The target is the large ribosomal subunit protein bL9 from Similichlamydia, or possibly one domain of it.

Target sequence: MSAKKKILLLDDVKCLGRSGDTATVARGYANYLIMNKRALIADRISIRRQERLRQERQERAEQELSEERSLVERLDGVSLSVYVKVDQDGHMYGSVSSKDISCKLEALGFEIDKKCIVLQKPIKEIGETTIPIKFGQLETVIHLSVLPEEEEEG

Starting binder, a 93-residue minibinder: SREAELRRQIAATERRIQRLEQEEMPLFHVLFRLEQRIFRFERRGLAGSREGRRAERAFQRTMRVARRKMDRVAELVEELDRLMAQLAAVLAQ

The predicted pose of the binder on its target:
């Protein structure tokens, strides 16, 4: 009968260690931590499994960042045209929102969440403007042309 | 008989271990809640605040009580091992 158990921490535990550390603790505390899914018995299989899971998470994170960089590079300096209806005085009937810009980017093959589009106010005027796009710590700009829609006469 | 006496002592020692480990559980729950509170203060930059220091002291006090019980369990586990070795020797005769 053993008074202590060697455990592998799954979580940071005050005064004991960080996730991934092994520790030898009193059996009551070890059992409590295991019961609450904060630790496992430290054996070779459990240690290898935890190392594999950590590596998989790291690889996935690296791939996601690489995909974000590639997207930013392809998006930099991209030009969009949005056609809008205007009244007889030349005023837009509505505005161009982040959602509208997101939809246009999606049509060009860029999967950009409208939250990434930095637009403080919807655009209410015809013209050209530069729109910042922010992905976490990465940033780029696109060029937007807001143009009047042609009126058709039959 | 010597065998019967040893078996009674073993059972008594096992019961004492069980009671102590039952007493440890509420202390471990308190330690966990205090740990969560302390980590929240740390993330907010409030570890040095009055509330943060109070939580830290409560954690250390509770840990000392829990450690005394865990140490007593370890002593009783050693006694249990001695009693079982004595019983094994009696049974081998």
């Amino acid at each position: 009968m053993s008074a202590k158990k060697k455990i592998l921490l799954l979580d940071d535990v005050k005064c004991l260690g960080r996730s991934g550390d092994t520790a030898t603790v009193a059996r009551g505390y070890a059992n409590y931590l295991i019961m609450n899914k904060r630790a496992l018995i430290a054996d070779r299989i459990s240690i290898r499994r935890q190392e594999r899971l950590r590596q998989e998470r790291q690889e996935r994170a690296e791939q996601e960042l690489s995909e974000e960089r590639s997207l930013v590079e392809r998006l930099d300096g991209v030009s969009l045209s949005v056609y809008v209806k205007v009244d007889q005085d030349g005023h837009m009937y509505g505005s161009v929102s982040s959602k509208d810009i997101s939809c246009k980017l999606e049509a060009l093959g860029f999967e950009i969440d409208k939250k990434c589009i930095v637009l403080q106010k919807p655009i209410k005027e015809i013209g050209e403007t530069t729109i910042p796009i922010k992905f976490g710590q990465l940033e780029t700009v696109i060029h937007l042309s807001v143009l009047p829609e042609e009126e058709e006469e039959g | 008989s010597r065998e019967a006496e040893l078996r009674r002592q073993i059972a008594a020692t096992e019961r004492r271990i069980q009671r102590l480990e039952q007493e440890e559980m509420p202390l471990f729950h308190v330690l966990f809640r205090l740990e969560q509170r302390i980590f929240r203060f740390e993330r907010r930059g409030l570890a040095g605040s009055r509330e943060g220091r109070r939580a830290e002291r409560a954690f250390q006090r509770t840990m000392r009580v829990a450690r005394r019980k865990m140490d007593r369990v370890a002593e009783l586990v050693e006694e249990l091992d001695r009693l079982m070795a004595q019983l094994a020797a009696v049974l081998a005769q």

The target's site combines a helical patch (Arg27, Gly28, Tyr29, Tyr32, Met35), the strand residue Ala26, and loops carrying Met1 to Ala3, Asp12 to Cys15, and Arg38. The binder meets it with two helices.

All structures and binding effects here come from prediction, not laboratory measurement. Each trial edits the running best, initially the starting binder, and its edits are dropped unless said to carry forward. Residues belong to the binder unless marked as the target's.

## Trial 1

Q: Is the target predicted to be bound less tightly after p.Ile17Tyr + p.Glu21Asn + p.Phe28Ala + p.Glu56Asp? Ile17 grazes target Arg27, with which Glu21 forms a salt bridge. Phe28 rests on target Gly28, Tyr29 and Tyr32, and Glu56 pairs with target Lys14.

A: Yes, far less tightly, the prediction says. No reliable pose emerges, so new contacts are unknown. Losing both a charge pair and a broad aromatic surface is a plausible cause.

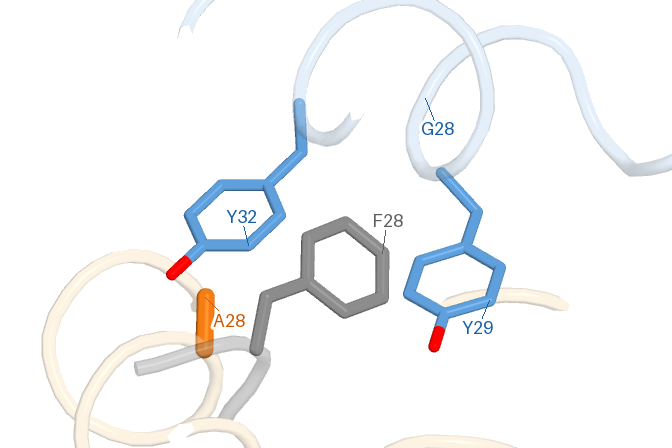
Edit p.Phe28Ala overlaid on the earlier pose by target Gly28, Tyr29 and Tyr32, with the old side chain gray, the new orange and target residues blue. Only one of the repeated predictions is pictured each time, with dashes for its possible hydrogen bonds; the description keeps to bonds found in a majority of the models.

## Trial 2

Q: Does p.Glu21Gln + p.Glu24Leu + p.Gln60Gly + p.Val77Ser favour predicted binding or disfavour it? Glu21 pairs with target Arg27, and Val77 lies against target Met1 and Ala3. Glu24 brushes target Gly28, and Gln60 brushes target Lys14 and Cys15.

A: It strongly disfavours predicted binding, leaving the binder's placement uncertain. Glutamine lacks glutamate's charge, serine offers little nonpolar surface, and glycine may loosen the second helix.

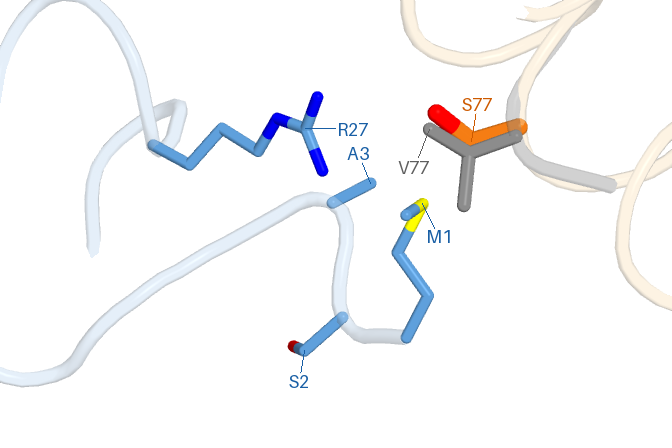
Edit p.Val77Ser overlaid near target Met1, Ser2, Ala3 and Arg27.

## Trial 3

Q: Is p.Glu24Asn + p.Phe32Gln + p.Met70Val + p.Asp81Tyr deleterious to modelled binding? Phe32 leans on target Arg38 and Met70 on target Ala26. Glu24 just reaches target Gly28, and Asp81 target Met1.

A: Yes, severely deleterious in the prediction, with no dependable complex. Short, branched valine may not span the gap that methionine fills, though any of the edits could contribute.

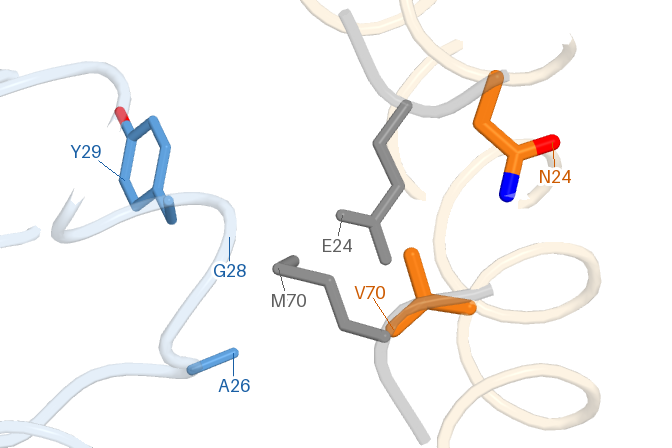
Edits p.Met70Val + p.Glu24Asn overlaid near target Ala26, Gly28 and Tyr29.

## Trial 4

Q: Does the p.Glu21Asn + p.Phe28Ala + p.His29Arg + p.Gln60Met variant retain less computed affinity than the running best? Glu21 pairs with target Arg27, and Phe28 covers target Gly28, Tyr29 and Tyr32. His29 presses against and hydrogen-bonds to that Tyr32, while Gln60 skims target Lys14 and Cys15.

A: Yes, it is predicted to retain far less, and its pose is unresolved. The edits shared with trial 1 cast suspicion on positions 21 and 28 without separating them.

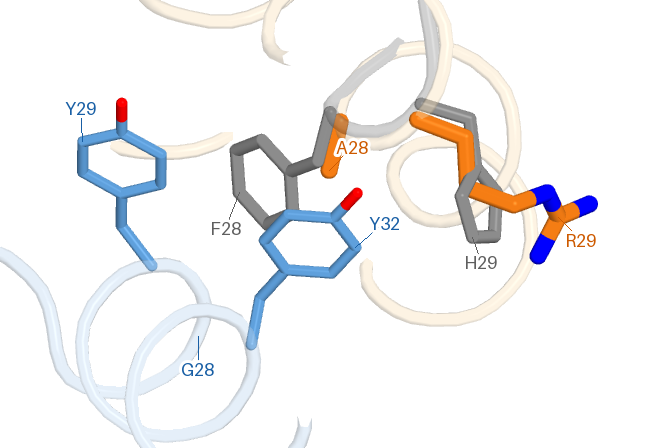
Edits p.Phe28Ala + p.His29Arg overlaid near target Gly28, Tyr29 and Tyr32.

## Trial 5

Q: Is predicted binding impaired by p.Ile17Glu + p.Glu21Tyr + p.Phe39Tyr + p.Val77Lys? Ile17 grazes target Arg27, Glu21's charge partner. Phe39 has no stable contact, and Val77 meets target Met1 and Ala3.

A: Yes, modelled binding is badly impaired, with no trustworthy placement. An acid one turn away apparently cannot make up for Glu21, or lysine may suit the nonpolar contact poorly.

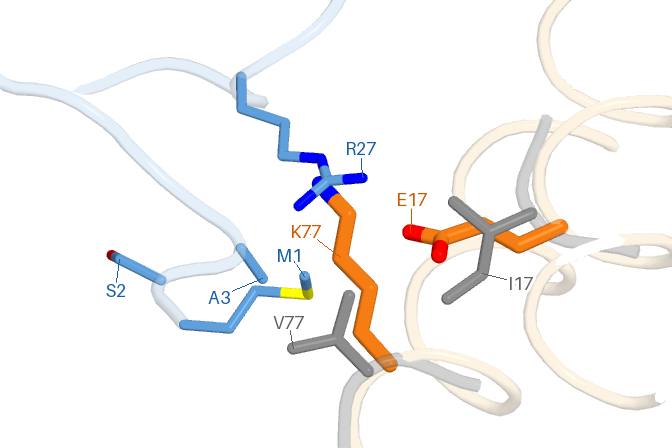
Edits p.Val77Lys + p.Ile17Glu overlaid near target Met1, Ala3 and Arg27.

## Trial 6

Q: Is the target expected to be bound less tightly after p.Ile17Phe + p.Glu35Lys + p.Phe59His + p.Asp81His? Glu35 lies against target Val13 and Lys14, hydrogen-bonds to the latter's backbone and pairs with target Arg38. Phe59 rests on target Lys14. Ile17 grazes target Arg27, and Asp81 target Met1.

A: Yes, far less tightly as computed, and no clear pose forms. Reversing the charge at position 35, between two basic target residues, probably turns attraction into repulsion.

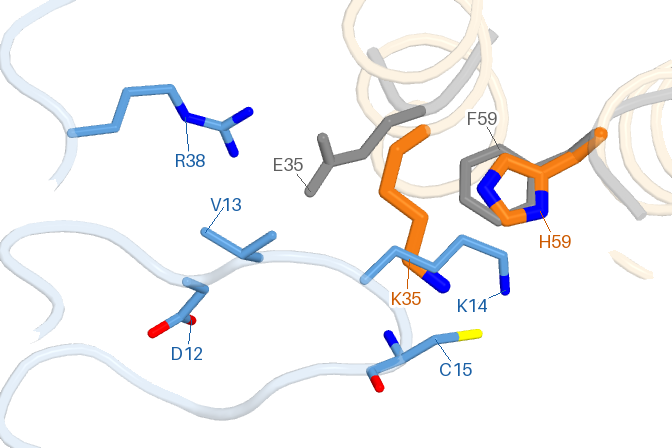
Edits p.Glu35Lys + p.Phe59His overlaid near target Val13, Lys14 and Arg38.

## Trial 7

Q: Does p.Phe28Leu + p.Phe32Val + p.Phe59Met + p.Val77Gln favour computed binding or disfavour it? Phe28 covers target Gly28, Tyr29 and Tyr32, Phe32 meets target Arg38, and Phe59 target Lys14. Val77 sits against target Met1 and Ala3.

A: It heavily disfavours modelled binding, and the arrangement is undetermined. The three rings give way to side chains that are still nonpolar, so flat shape may matter, as may Val77.

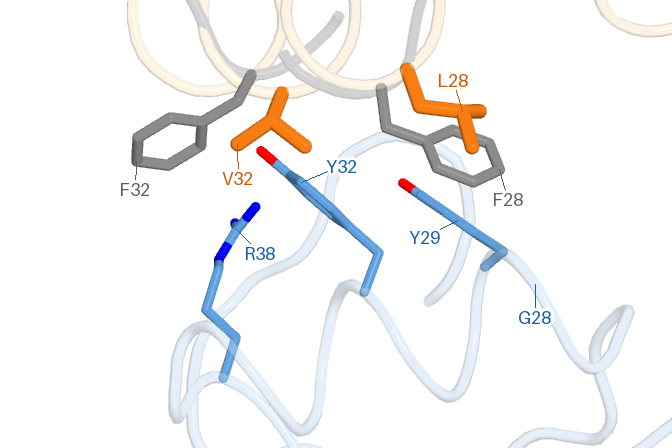
Edits p.Phe28Leu + p.Phe32Val overlaid near target Gly28, Tyr29, Tyr32 and Arg38.

## Trial 8

Q: Is p.Glu21Asp + p.Phe39His + p.Phe59Asp + p.Ala74Trp deleterious to predicted binding? Glu21 pairs with target Arg27, and Phe59 leans on target Lys14. Ala74 just reaches target Ala3, while Phe39 has no lasting contact.

A: Yes, highly deleterious in the model, which finds no convincing pose. Aspartate keeps the charge at position 21 but may fall short, and tryptophan may crowd position 74.

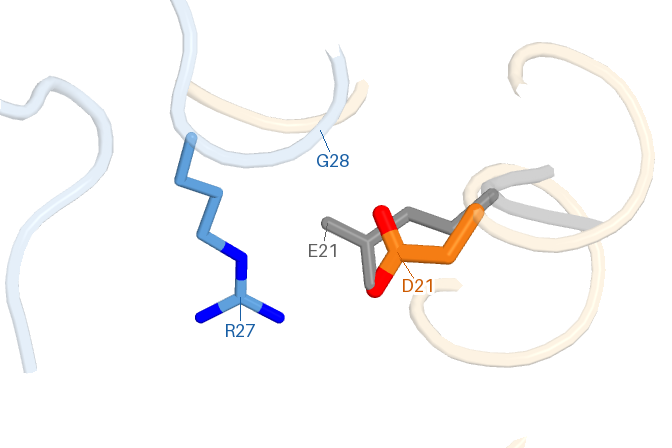
Edit p.Glu21Asp overlaid near target Arg27 and Gly28.

## Trial 9

Q: Is the p.Glu21Gln + p.Glu24Asp + p.Phe39Trp + p.Val73Asn variant expected to retain less affinity than the running best? Glu21 pairs with target Arg27, which Val73 brushes. Glu24 skims target Gly28, and Phe39 makes no consistent contact.

A: Yes, far less predicted affinity, with an unreliable pose. Every variant lacking Glu21 has fared this way, suggesting that both its charge and its length matter.

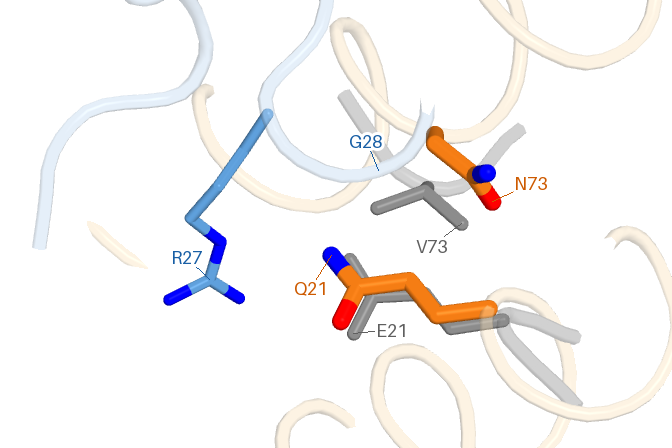
Edits p.Glu21Gln + p.Val73Asn near target Arg27 and Gly28.

## Trial 10

Q: Is modelled binding impaired by p.Met25Asn + p.Phe32Gly + p.Ile38Gln + p.Leu80Phe? Met25 rests on target Tyr32, Phe32 on target Arg38, Ile38 on target Lys14, and Leu80 on target Met1.

A: Yes, predicted binding is greatly impaired, and the binder finds no definite position. Three nonpolar contacts become polar or lose their side chain, and glycine may also weaken the first helix.

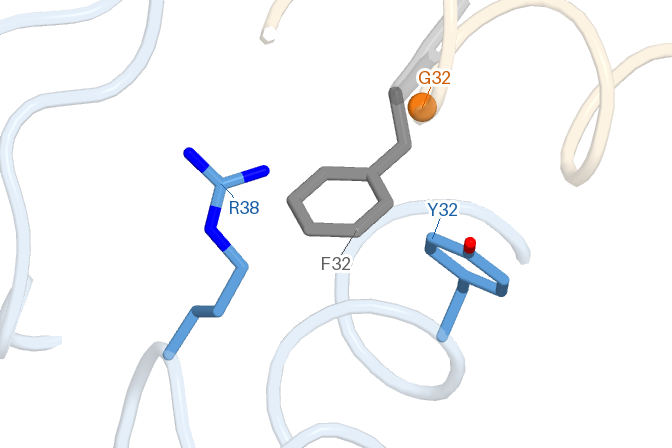
Edit p.Phe32Gly overlaid near target Tyr32 and Arg38.

## Trial 11

Q: Is the target predicted to be bound less tightly after p.Phe32Glu + p.Phe39Trp + p.Phe59Trp + p.Asp81Asn? Phe32 leans on target Arg38 and Phe59 on target Lys14. Asp81 grazes target Met1, and Phe39 has no regular partner.

A: No, more tightly according to the prediction, and all four edits carry forward. Glu32 still lies against target Arg38, adding a salt bridge to it and a hydrogen bond to target Tyr32. Trp59 covers target Cys15 as well as Lys14. Asn81 hydrogen-bonds to the backbone of target Met1, while Trp39 gains no stable contact. Complementary charge, a broader ring and an amide able to donate hydrogen bonds may all help, but none is tested alone.

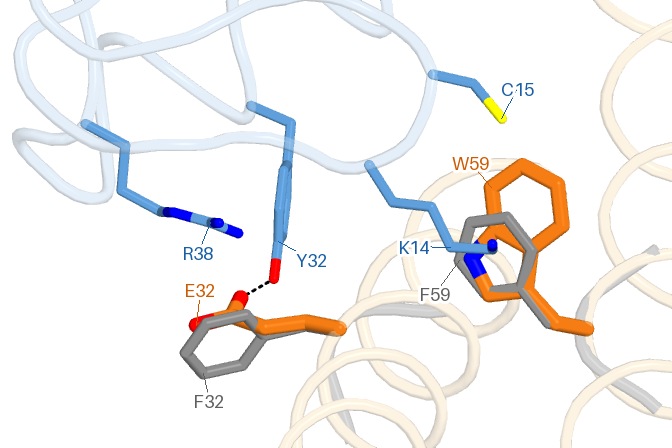
Edits p.Phe32Glu + p.Phe59Trp near target Lys14, Cys15, Tyr32 and Arg38.

## Trial 12

Q: Does p.Phe28Tyr + p.Glu32Asp + p.Met70Leu + p.Asn81Gln favour modelled binding or disfavour it? Phe28 covers target Gly28, Tyr29 and Tyr32, and Glu32 engages target Tyr32 and Arg38. Met70 meets target Ala26, and Asn81 bonds to target Met1's backbone.

A: It sharply disfavours computed binding, leaving no credible pose. Each edit keeps similar chemistry, which suggests that exact length and shape matter somewhere among these positions.

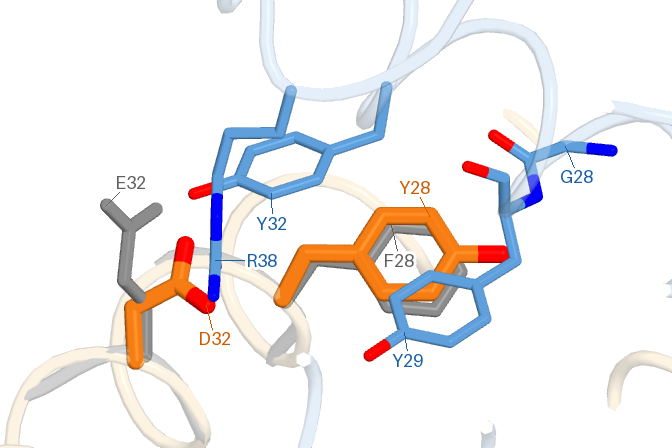
Edits p.Phe28Tyr + p.Glu32Asp overlaid near target Gly28, Tyr29, Tyr32 and Arg38.

## Trial 13

Q: Is p.Glu24Leu + p.Glu32Lys + p.Glu35His + p.Ile38Lys deleterious to computed binding? Glu32 and Glu35 both pair with target Arg38. Glu32 also bonds to target Tyr32, and Glu35 contacts target Val13 and Lys14. Ile38 rests on that Lys14, and Glu24 brushes target Gly28.

A: Yes, it is predicted to be very deleterious, with the pose in doubt. Removing three acids and adding two lysines probably makes this face repel the basic site.

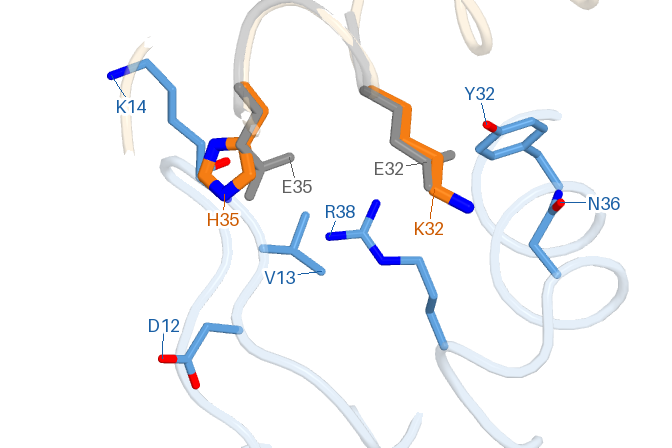
Edits p.Glu35His + p.Glu32Lys overlaid near target Val13, Lys14, Tyr32 and Arg38.

## Trial 14

Q: Does the p.Glu14Leu + p.Arg33Ile + p.Arg67Gln + p.Met84Gln variant retain less modelled affinity than the running best? None of the four old residues holds a stable contact with the target.

A: No, it is predicted to hold more, and these edits carry forward. Only Leu14 reaches the target, grazing its Met1. Elsewhere, Val73 settles against target Arg27, while Met25 leaves target Met35 and His29 loses its hydrogen bond and close packing with target Tyr32. These contacts do not readily explain the gain. Shedding two arginines might ease repulsion from the basic site.

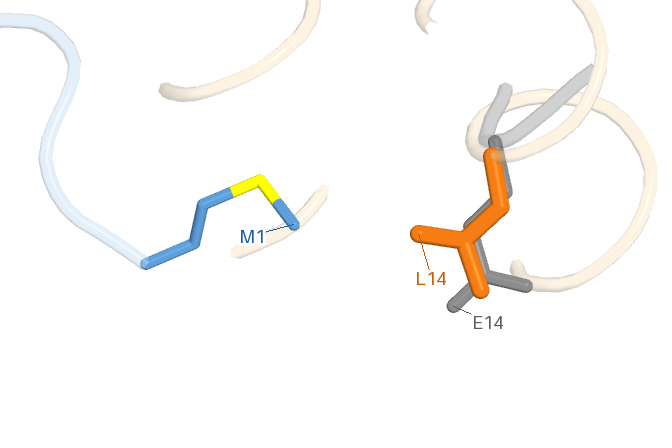
Edit p.Glu14Leu near target Met1.

## Trial 15

Q: Is predicted binding impaired by p.His29Leu + p.Glu32Gln + p.Trp59Tyr + p.Val77His? His29 skims target Tyr32, to which Glu32 hydrogen-bonds while pairing with target Arg38. Trp59 covers target Lys14 and Cys15, and Val77 meets target Met1, Ser2 and Ala3.

A: Yes, greatly impaired in the model. Leu29 still skims target Tyr32, and Gln32 keeps the hydrogen bond but loses the salt bridge. Tyr59 no longer covers target Cys15, nor His77 target Ser2. Glu21 and Val73 lose packing against target Arg27, and Glu35 against target Val13. The missing charge and a looser fit probably combine.

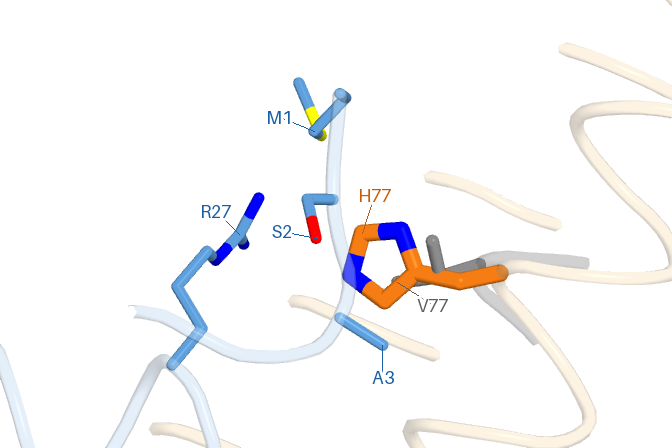
Edit p.Val77His near target Met1, Ser2, Ala3 and Arg27.

## Trial 16

Q: Is the target expected to be bound less tightly after p.Met25Val + p.Glu32Phe + p.Trp59Glu + p.Val77Gln? Met25 rests on target Tyr32, and Glu32 engages target Tyr32 and Arg38. Trp59 covers target Lys14 and Cys15, and Val77 the target's first three residues.

A: Yes, far less tightly in the prediction, with no settled pose. The starting binder tolerates Phe32, so losing the ring at 59 or the fit at 25 or 77 probably contributes.

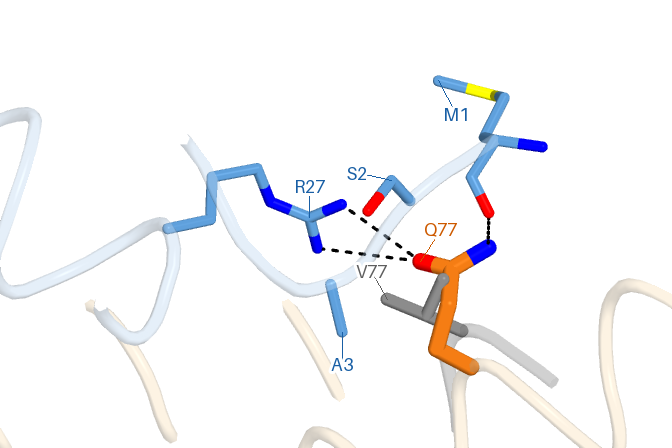
Edit p.Val77Gln overlaid near target Met1, Ser2, Ala3 and Arg27.

## What the predictions favour

The overall best is the trial 14 design, carrying p.Glu14Leu + p.Phe32Glu + p.Arg33Ile + p.Phe39Trp + p.Phe59Trp + p.Arg67Gln + p.Asp81Asn + p.Met84Gln. It is predicted to bind far better than the start, through a confidently modelled interface.

Final sequence: SREAELRRQIAATLRRIQRLEQEEMPLFHVLEILEQRIWRFERRGLAGSREGRRAERAWQRTMRVAQRKMDRVAELVEELNRLQAQLAAVLAQ

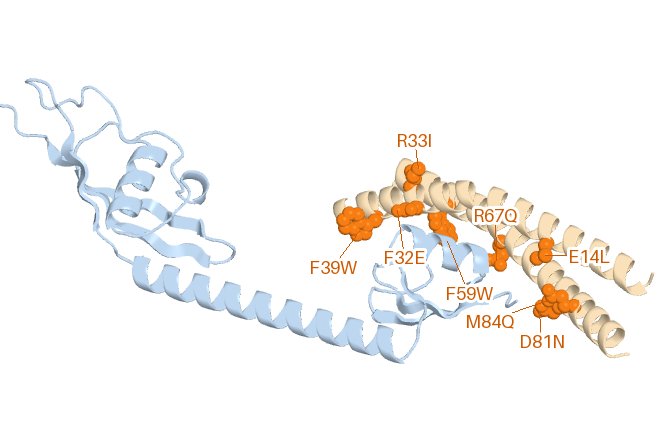
The final complex, with the target pale blue, the binder pale orange and side chains changed from the start as orange spheres.

Because edits always come in groups, each positional preference is an inference. The predictions favour glutamates facing the target's basic residues: Glu21 for target Arg27, Glu32 and Glu35 for target Arg38, and Glu56 for target Lys14. They favour flat rings too, with Phe28 over target Gly28, Tyr29 and Tyr32, and Trp59 over target Lys14 and Cys15.

Nonpolar side chains complete the modelled fit: Met25 on target Tyr32, Ile38 on target Lys14, Met70 on target Ala26, Val73 on target Arg27, and Val77 and Leu80 at the target's amino terminus, where Asn81 adds a backbone hydrogen bond.

The predictions argue against shortening or neutralizing those glutamates, placing lysines opposite the basic site, giving up the rings at 28 and 59, or making Val77 polar.